# A helical minibinder against molybdopterin-guanine dinucleotide biosynthesis protein B

The target, from Fretibacterium, has the sequence: MRPAIPGPPTVCICGHKKSGKTLLVTRLVRHLSDLGLAVGTIKHDGHDFDLDREGTDSWRHRAAGARASAVFSSKRWALFRDGEPALGTILASMADMDLILVEGLKGSAWPKIVVYGEGERPEAAEPILAVVSREPVELPYPRFRPDEVEAIAARIRSGIRDCP

The starting binder, of 92 residues, is: GYAAIFDALSYEKKEALLARILALMERNVKGLSERKRELFRARKENYERLLGSGNPDALDWLFASLYIFHERVFGSDERVRREFARIVEEAQ

Co-folded model of the target and the binder:
């Protein structure tokens, strides 16, 4: 299903904890950025988190009870908000990216790369573009080894192109 | 489909085709909503950087990005769709 409002192509990198999915996302970002793409990432974290360093001014604002806190300079900005986000709001803030890689969201409608860790058989909703595993798997999808970053990127490119 | 046509082109033909597709979008951006115009402007620098890169992989990615943008933004505009198809077919 195509989105009604245009946004960047989006692909999920899925797998269980310690599957190597974060390393793969990082390698893909480096590879694609080296080509000149503007790449965005989204990570679904099932636990509470804080990206701000303890003791910064913005951290202190939030520790005092601010429900939203923004910081900006001539080169970058950040916004932290309490509350469950609308995913569409996150995506709208990234509309100028060439590609978004999502770490997680195995149940979403976006195309997925599924990373298999040792002894794991994670399930993800279709569409599935490929599986990534150190060992062969008997599944009806292209399979790549974790270090085949260029080939994985090329599969992502063809997958999003075929399903615009 | 268009992907197969593009993949078969030489580098020089890919570059020329992508330039024509980008120009088509630029000619038709004024007919878009303000939000869609802003989106195109925000992405255009990336498109131009990829086009000017001298890297075949970057051109392949640029095609994917432009095709997806065209389908999602101009997909209901039959005139633009026909012109897009003509441009791709002429590149063969």
């Amino acid at each position: 299903m195509r989105p009604a409002i245009p946004g960047p192509p989006t692909v999920c990198i899925c797998g269980h904890k310690k599957s190597g999915k974060t390393l793969l996302v990082t390698r893909l970002v480096r590879h694609l950025s080296d080509l000149g793409l503007a790449v965005g990432t989204i990570k679904h974290d099932g636990h509470d988190f804080d990206l701000d360093r303890e003791g910064t001014d913005s951290w202190r604002h939030r520790a005092a009870g601010a429900r939203a806190s923004a910081v900006f300079s001539s080169k970058r900005w950040a916004l932290f908000r309490d509350g469950e986000p609308a995913l569409g709001t996150i995506l709208a803030s990234m509309a100028d990216m060439d590609l978004i890689l999502v770490e997680g969201l195995k149940g979403s409608a976006w195309p997925k790369i599924v990373v298999y860790g040792e002894g794991e058989r994670p399930e993800a909703a279709e569409p599935i573009l490929a599986v990534v595993s150190r060992e062969p798997v008997e599944l009806p999808y292209p399979r790549f080894r974790p270090d085949e970053v260029e080939a994985i990127a090329a599969r992502i490119r063809s997958g999003i192109r075929d399903c615009p | 489909g268009y992907a197969a046509i593009f993949d078969a082109l030489s580098y020089e033909k890919k570059e020329a085709l992508l330039a024509r597709i980008l120009a088509l979008m630029e000619r038709n951006v004024k007919g878009l909503s303000e939000r869609k115009r802003e989106l195109f402007r925000a992405r255009k620098e990336n498109y131009e950087r990829l086009l000017g890169s001298g890297n075949p992989d970057a051109l392949d990615w640029l095609f994917a990005s432009l095709y997806i943008f065209h389908e999602r933004v101009f997909g209901s505009d039959e005139r633009v769709r026909r012109e897009f198809a003509r441009i791709v077919e002429e590149a063969q």

The site on the target combines a hydrophobic patch (Leu32, Leu37, Leu99, Ile156 and Ile160) with a basic edge at Arg157 and Arg161. Around it lie a proline-rich N-terminal segment and loops at Gly36 and Ala95–Asp98. The binder approaches mainly with its third and fourth helices, laying its Trp61 against the patch.

All structures and outcomes here are predictions from a structural model, plausible but untested by experiment. Each variant is a mutant of the best binder so far, the incumbent, and is compared with it.

## The basic edge and the rim

The first variant changes alanine 64 to tryptophan in the binder's fourth helix, where the alanine rests against the target's Arg161. The mutation is predicted to be damaging and is dropped. The indole reaches target Ile160, but binder Trp61 loses Ile156 and Ile160, and binder Phe63 loses Arg161. The added bulk probably displaces neighbors that already fit.

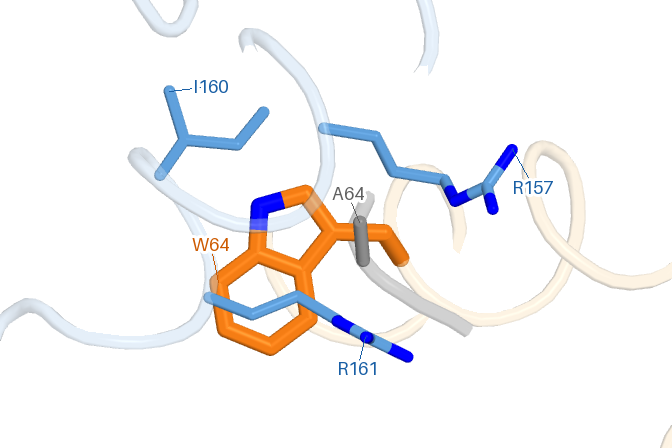
Alanine 64 (gray, the old side chain) to tryptophan (orange, the new), with target Arg157, Ile160 and Arg161 in blue. In every panel, a dashed line is a polar contact in that particular model; the text follows the consensus of the predictions, so the two can differ.

The next pairs arginine 49 to tyrosine, in the third helix, with valine 73 to tryptophan, in the fourth. The arginine hydrogen-bonds to the target's Gly36 backbone, and the valine touches its Pro6. The pair is predicted to be tolerated, without gain, so the incumbent stays. Tyr49 trades the bond for packing against Gly36, while Trp73 finds no lasting partner, suggesting that neither original contact is critical.

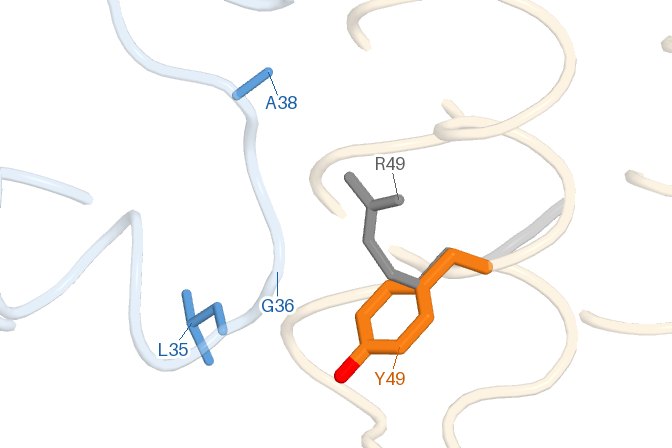
Arginine 49 to tyrosine, beside target Leu35, Gly36 and Ala38.

Lysine 36 to glutamine alters a third-helix residue that only grazes target Pro6. The calculation is indifferent, and the lysine remains. Glutamine bonds to the target's Ala4 backbone while binder Arg43 loses its bond to Met97, perhaps an even exchange.

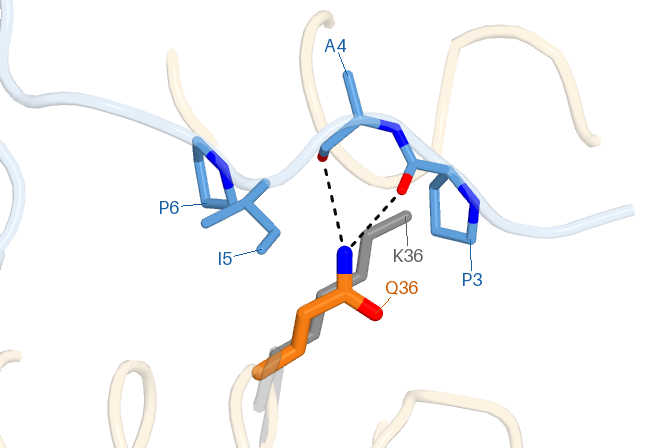
Lysine 36 to glutamine, beside target Pro3 through Pro6.

Asparagine 55 to glutamine lengthens a loop residue at the very edge of target Leu35. The modelled interface is essentially unchanged, and the mutation is set aside. Glutamine meets Leu35 more fully, which apparently adds little.

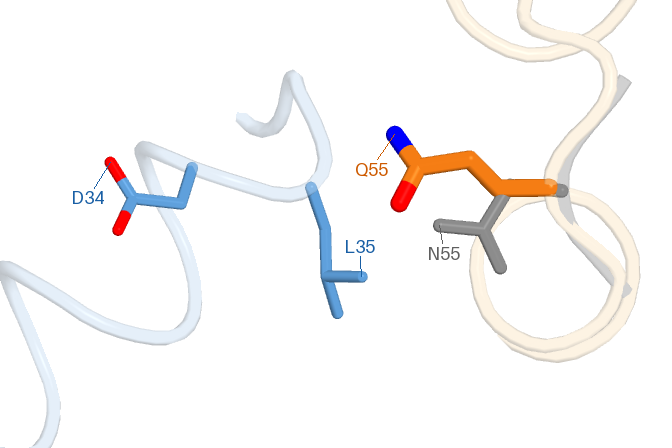
Asparagine 55 to glutamine, near target Asp34 and Leu35.

## The acidic loop and the N-terminal segment

Arginine 43 to asparagine shortens a third-helix side chain that lies against target Asp96 and bonds to the Met97 backbone. This is predicted to destabilize the complex severely, and it is discarded. Asparagine makes only a bond to the target's Ala95 backbone, and is probably too short to cover the loop.

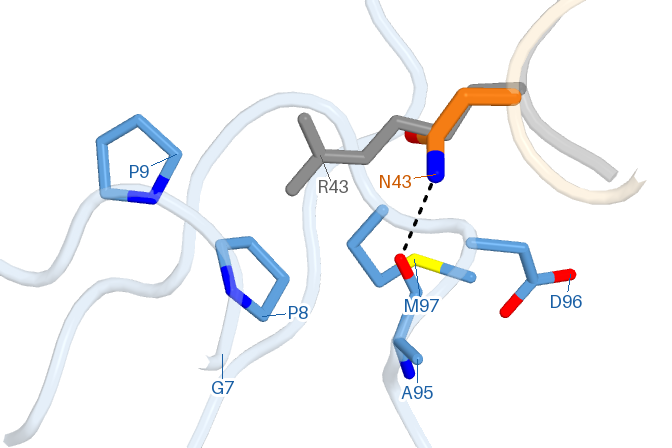
Arginine 43 to asparagine, facing target Ala95, Asp96 and Met97.

One turn along comes asparagine 46 to lysine. The asparagine bonds to the target's Asp96 backbone and touches Asp98. The calculation strongly disfavors the variant, leaving the incumbent in place. Lysine forms a salt bridge with Asp98 but gives up the backbone bond, and binder Glu71 and Arg72 lose contacts with target Pro164 and Gly7. Charge pairing alone seems unable to repay these losses.

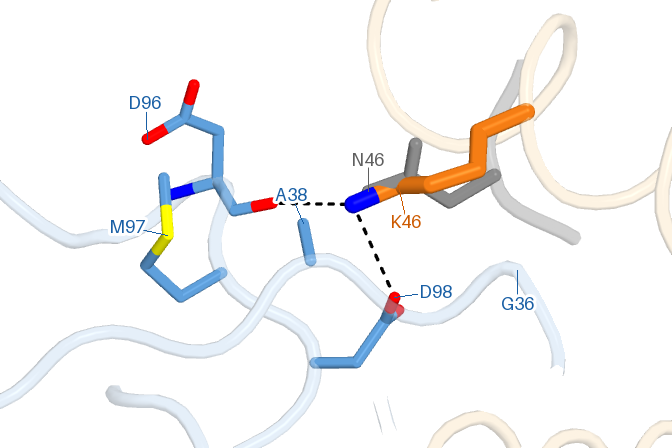
Asparagine 46 to lysine, facing target Asp96, Met97 and Asp98.

Lysine 36 to tryptophan revisits the glancing contact with target Pro6. The modelled interface improves, and this variant becomes the incumbent. The indole lies along target Pro3, Ala4, Ile5 and Pro6, although binder Arg43 again loses its Met97 bond. A broad ring may suit this nonpolar stretch better than a long, polar side chain.

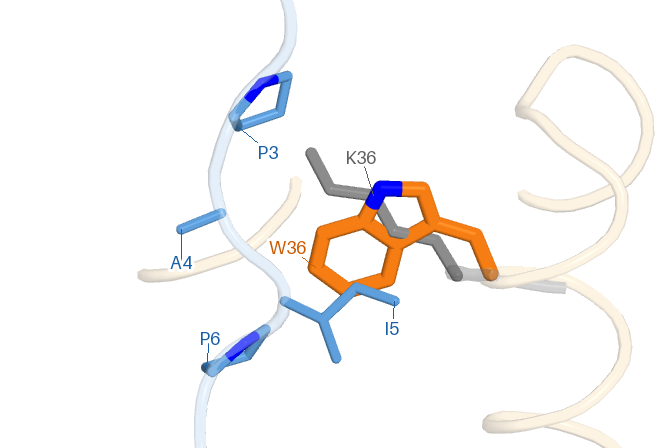
Lysine 36 to tryptophan, alongside target Pro3 through Pro6.

Asparagine 46 to arginine again replaces the partner of target Asp96 and Asp98. It is predicted to stabilize the complex and is carried forward with Trp36. Arginine keeps the Asp96 backbone bond, forms a salt bridge with Asp98 and touches target Leu37 and Ala38. Its branched guanidinium group can donate hydrogen bonds in several directions, which probably lets it serve backbone and carboxylate together where lysine does not.

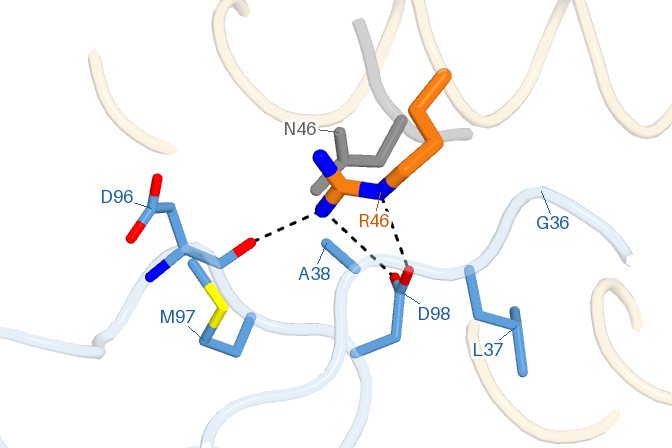
Asparagine 46 to arginine, among target Leu37, Ala38, Asp96 and Asp98.

## The target's helices

Aspartate 7 to arginine reverses a first-helix charge that pairs with target Arg161. The modelled interface deteriorates, so aspartate is retained. The salt bridge disappears and the new arginine sits near target Arg157, making repulsion a likely contributor.

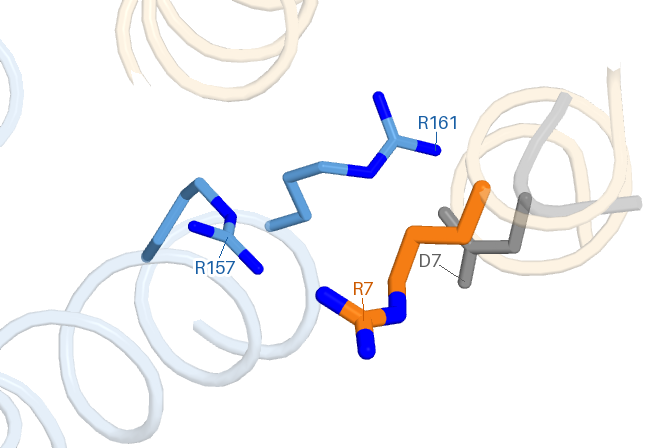
Aspartate 7 to arginine, near target Arg157 and Arg161.

Alanine 3 to asparagine, in the first helix, comes with aspartate 57 to tyrosine, in the fourth. The original residues touch target Arg161 and Leu35, respectively. The combination is predicted to be neutral and is not adopted. Asn3 adds hydrogen bonds to target Arg161 and Asp162, and Tyr57 to His31 and the Glu150 backbone. Such peripheral bonds may merely replace bonds to water.

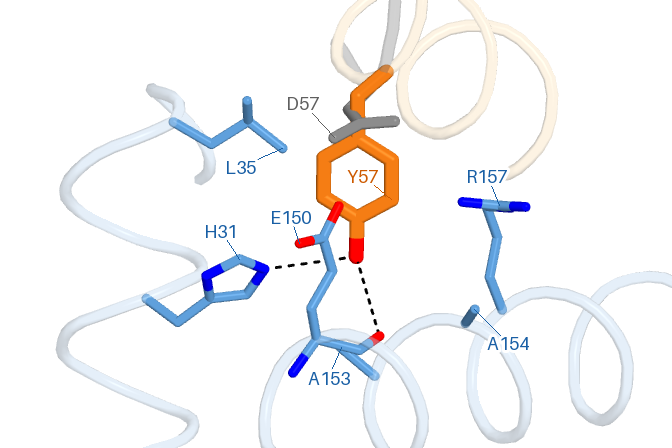
Aspartate 57 to tyrosine, with target His31, Leu35 and Glu150.

## The loops around the hydrophobic patch

Tryptophan 36 to serine removes a ring that, in the current incumbent, covers target Ile5 and Pro6. The change is predicted to be tolerated, though tryptophan stays. Serine makes no persistent contact with the target. The contacts do not explain this result, which casts doubt on ring packing as the source of the earlier gain.

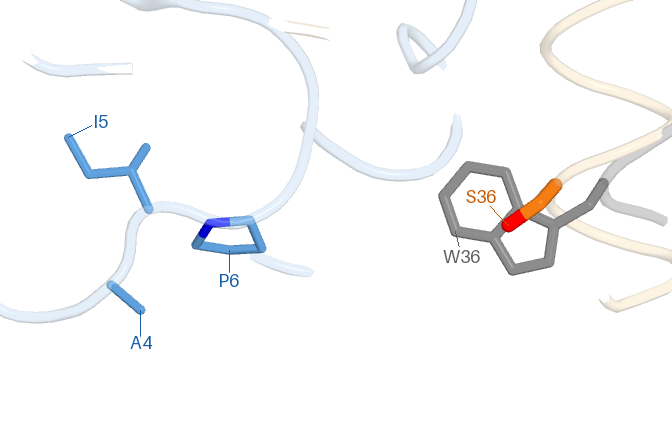
Tryptophan 36 to serine, beside target Ala4, Ile5 and Pro6.

Leucine 50 to valine trims a third-helix residue lying on target Gly36 and Leu37. The calculation has no clear preference, and leucine is kept. Valine reaches only Gly36, but new contacts from binder Tyr47 to target Asp98 and binder Ala58 to target Leu35 may compensate.

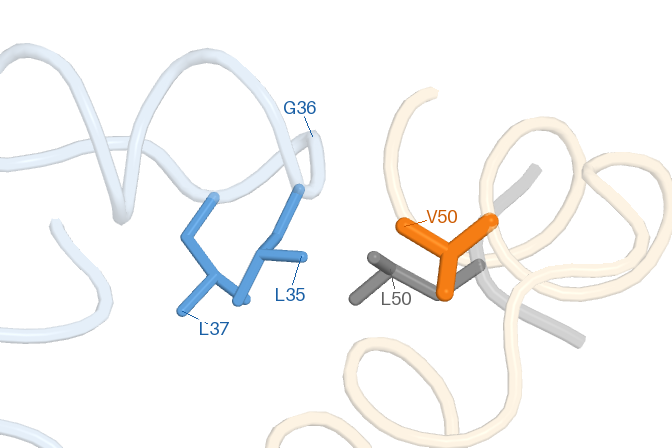
Leucine 50 to valine, against target Leu35, Gly36 and Leu37.

Leucine 50 to lysine brings a charge to the same Gly36–Leu37 surface. It is predicted to be damaging and is dropped. Lysine shifts toward target Leu35 and bonds to the Asp34 backbone, while both it and binder Arg46 lose Leu37. Since valine also misses Leu37, the likelier problem is a charged group on a nonpolar surface, close to the binder's own arginines.

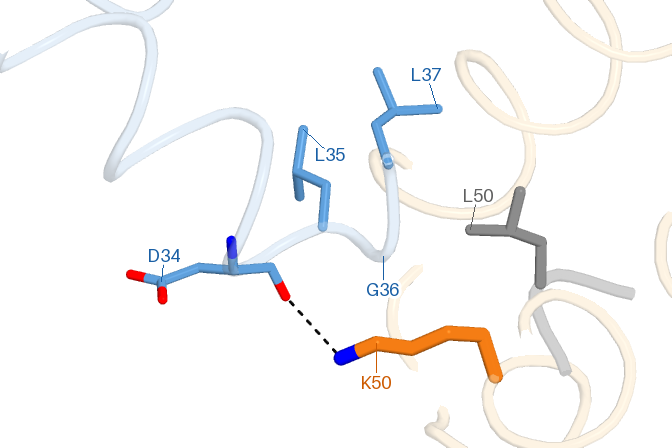
Leucine 50 to lysine, with target Asp34 through Leu37.

Arginine 43 to lysine is combined with serine 65 to leucine. In the incumbent, the arginine touches target Asp96 and bonds to the Ala95 and Met97 backbones, while the fourth-helix serine just brushes Asp98. The pair is predicted to be advantageous and gives the new incumbent. Lysine preserves the arginine's contacts, leucine settles against target Leu37 and Asp98, and binder Tyr47 bonds to Asp98. Added nonpolar packing is a plausible cause, but neither mutation is tested alone.

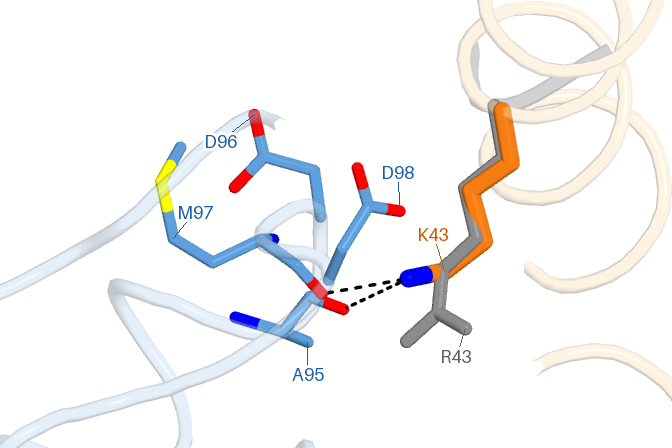
Arginine 43 to lysine, facing target Ala95 through Asp98.

Leucine 50 to methionine accompanies isoleucine 68 to arginine. The leucine covers target Gly36 and Leu37, and the fourth-helix isoleucine meets Pro9, Ile160, Arg161 and Pro164. The modelled interface holds level, and the incumbent stands. Methionine keeps the leucine's partners. Arg68 retains most of the packing and bonds to the target's Gly7 backbone as binder Arg72 lets go of it, so contacts seem mostly redistributed.

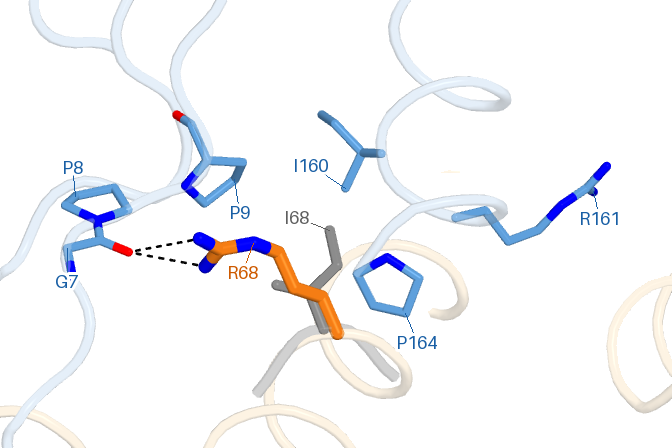
Isoleucine 68 to arginine, among target Gly7, Pro9, Ile160 and Pro164.

Tryptophan 36 to phenylalanine offers target Ile5 and Pro6 a smaller ring. It is predicted to be tolerated but does not displace the incumbent. Phenylalanine touches both residues and Ala4, consistent with a permissive position.

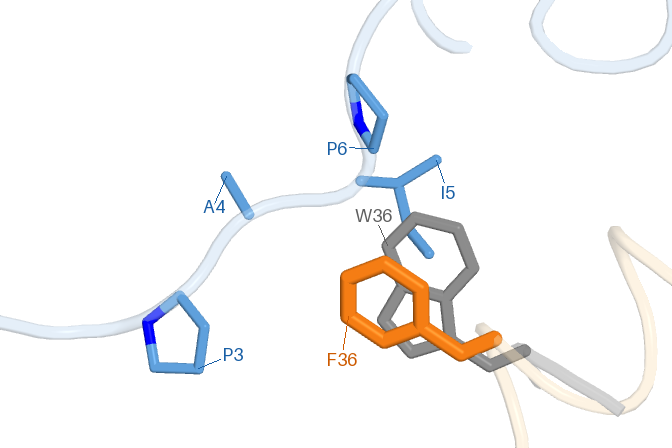
Tryptophan 36 to phenylalanine, alongside target Pro3 through Pro6.

## The interface as a whole

The best design carries lysine 36 to tryptophan, arginine 43 to lysine, asparagine 46 to arginine and serine 65 to leucine. The calculation favors it over the starting binder by a wide margin and models its interface with confidence.

Its sequence is: GYAAIFDALSYEKKEALLARILALMERNVKGLSERWRELFRAKKERYERLLGSGNPDALDWLFALLYIFHERVFGSDERVRREFARIVEEAQ

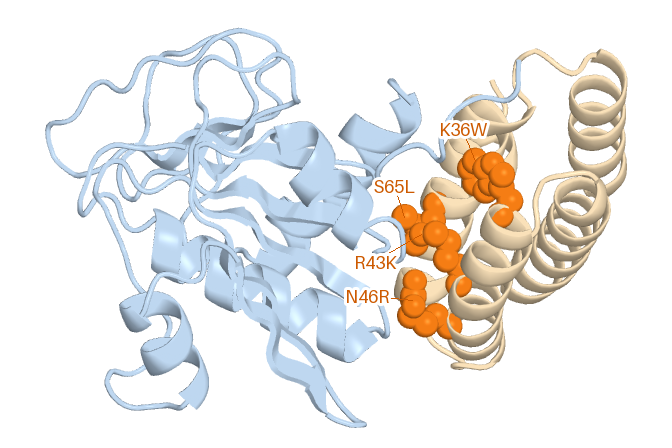
The final complex, with the target pale blue, the binder pale orange and side chains that differ from the start as orange spheres.

The predictions favor a binder with a nonpolar fourth-helix face. Trp61, itself never mutated, lies on the hydrophobic patch, supported by Leu65, Ile68 and a small residue at 64. Against the target's acidic loop, they favor long, basic side chains that also bond to the backbone: lysine or arginine at 43, and arginine at 46. Binder position 7 is best left acidic, opposite target Arg161, and position 50 nonpolar. Tryptophan is preferred to lysine at 36, although phenylalanine and serine do about as well as tryptophan.

The predictions argue against a bulky ring at 64, a short side chain at 43, lysine at 46 and positive charge at 7 or 50. Extra hydrogen bonds at the rim bring little computed benefit.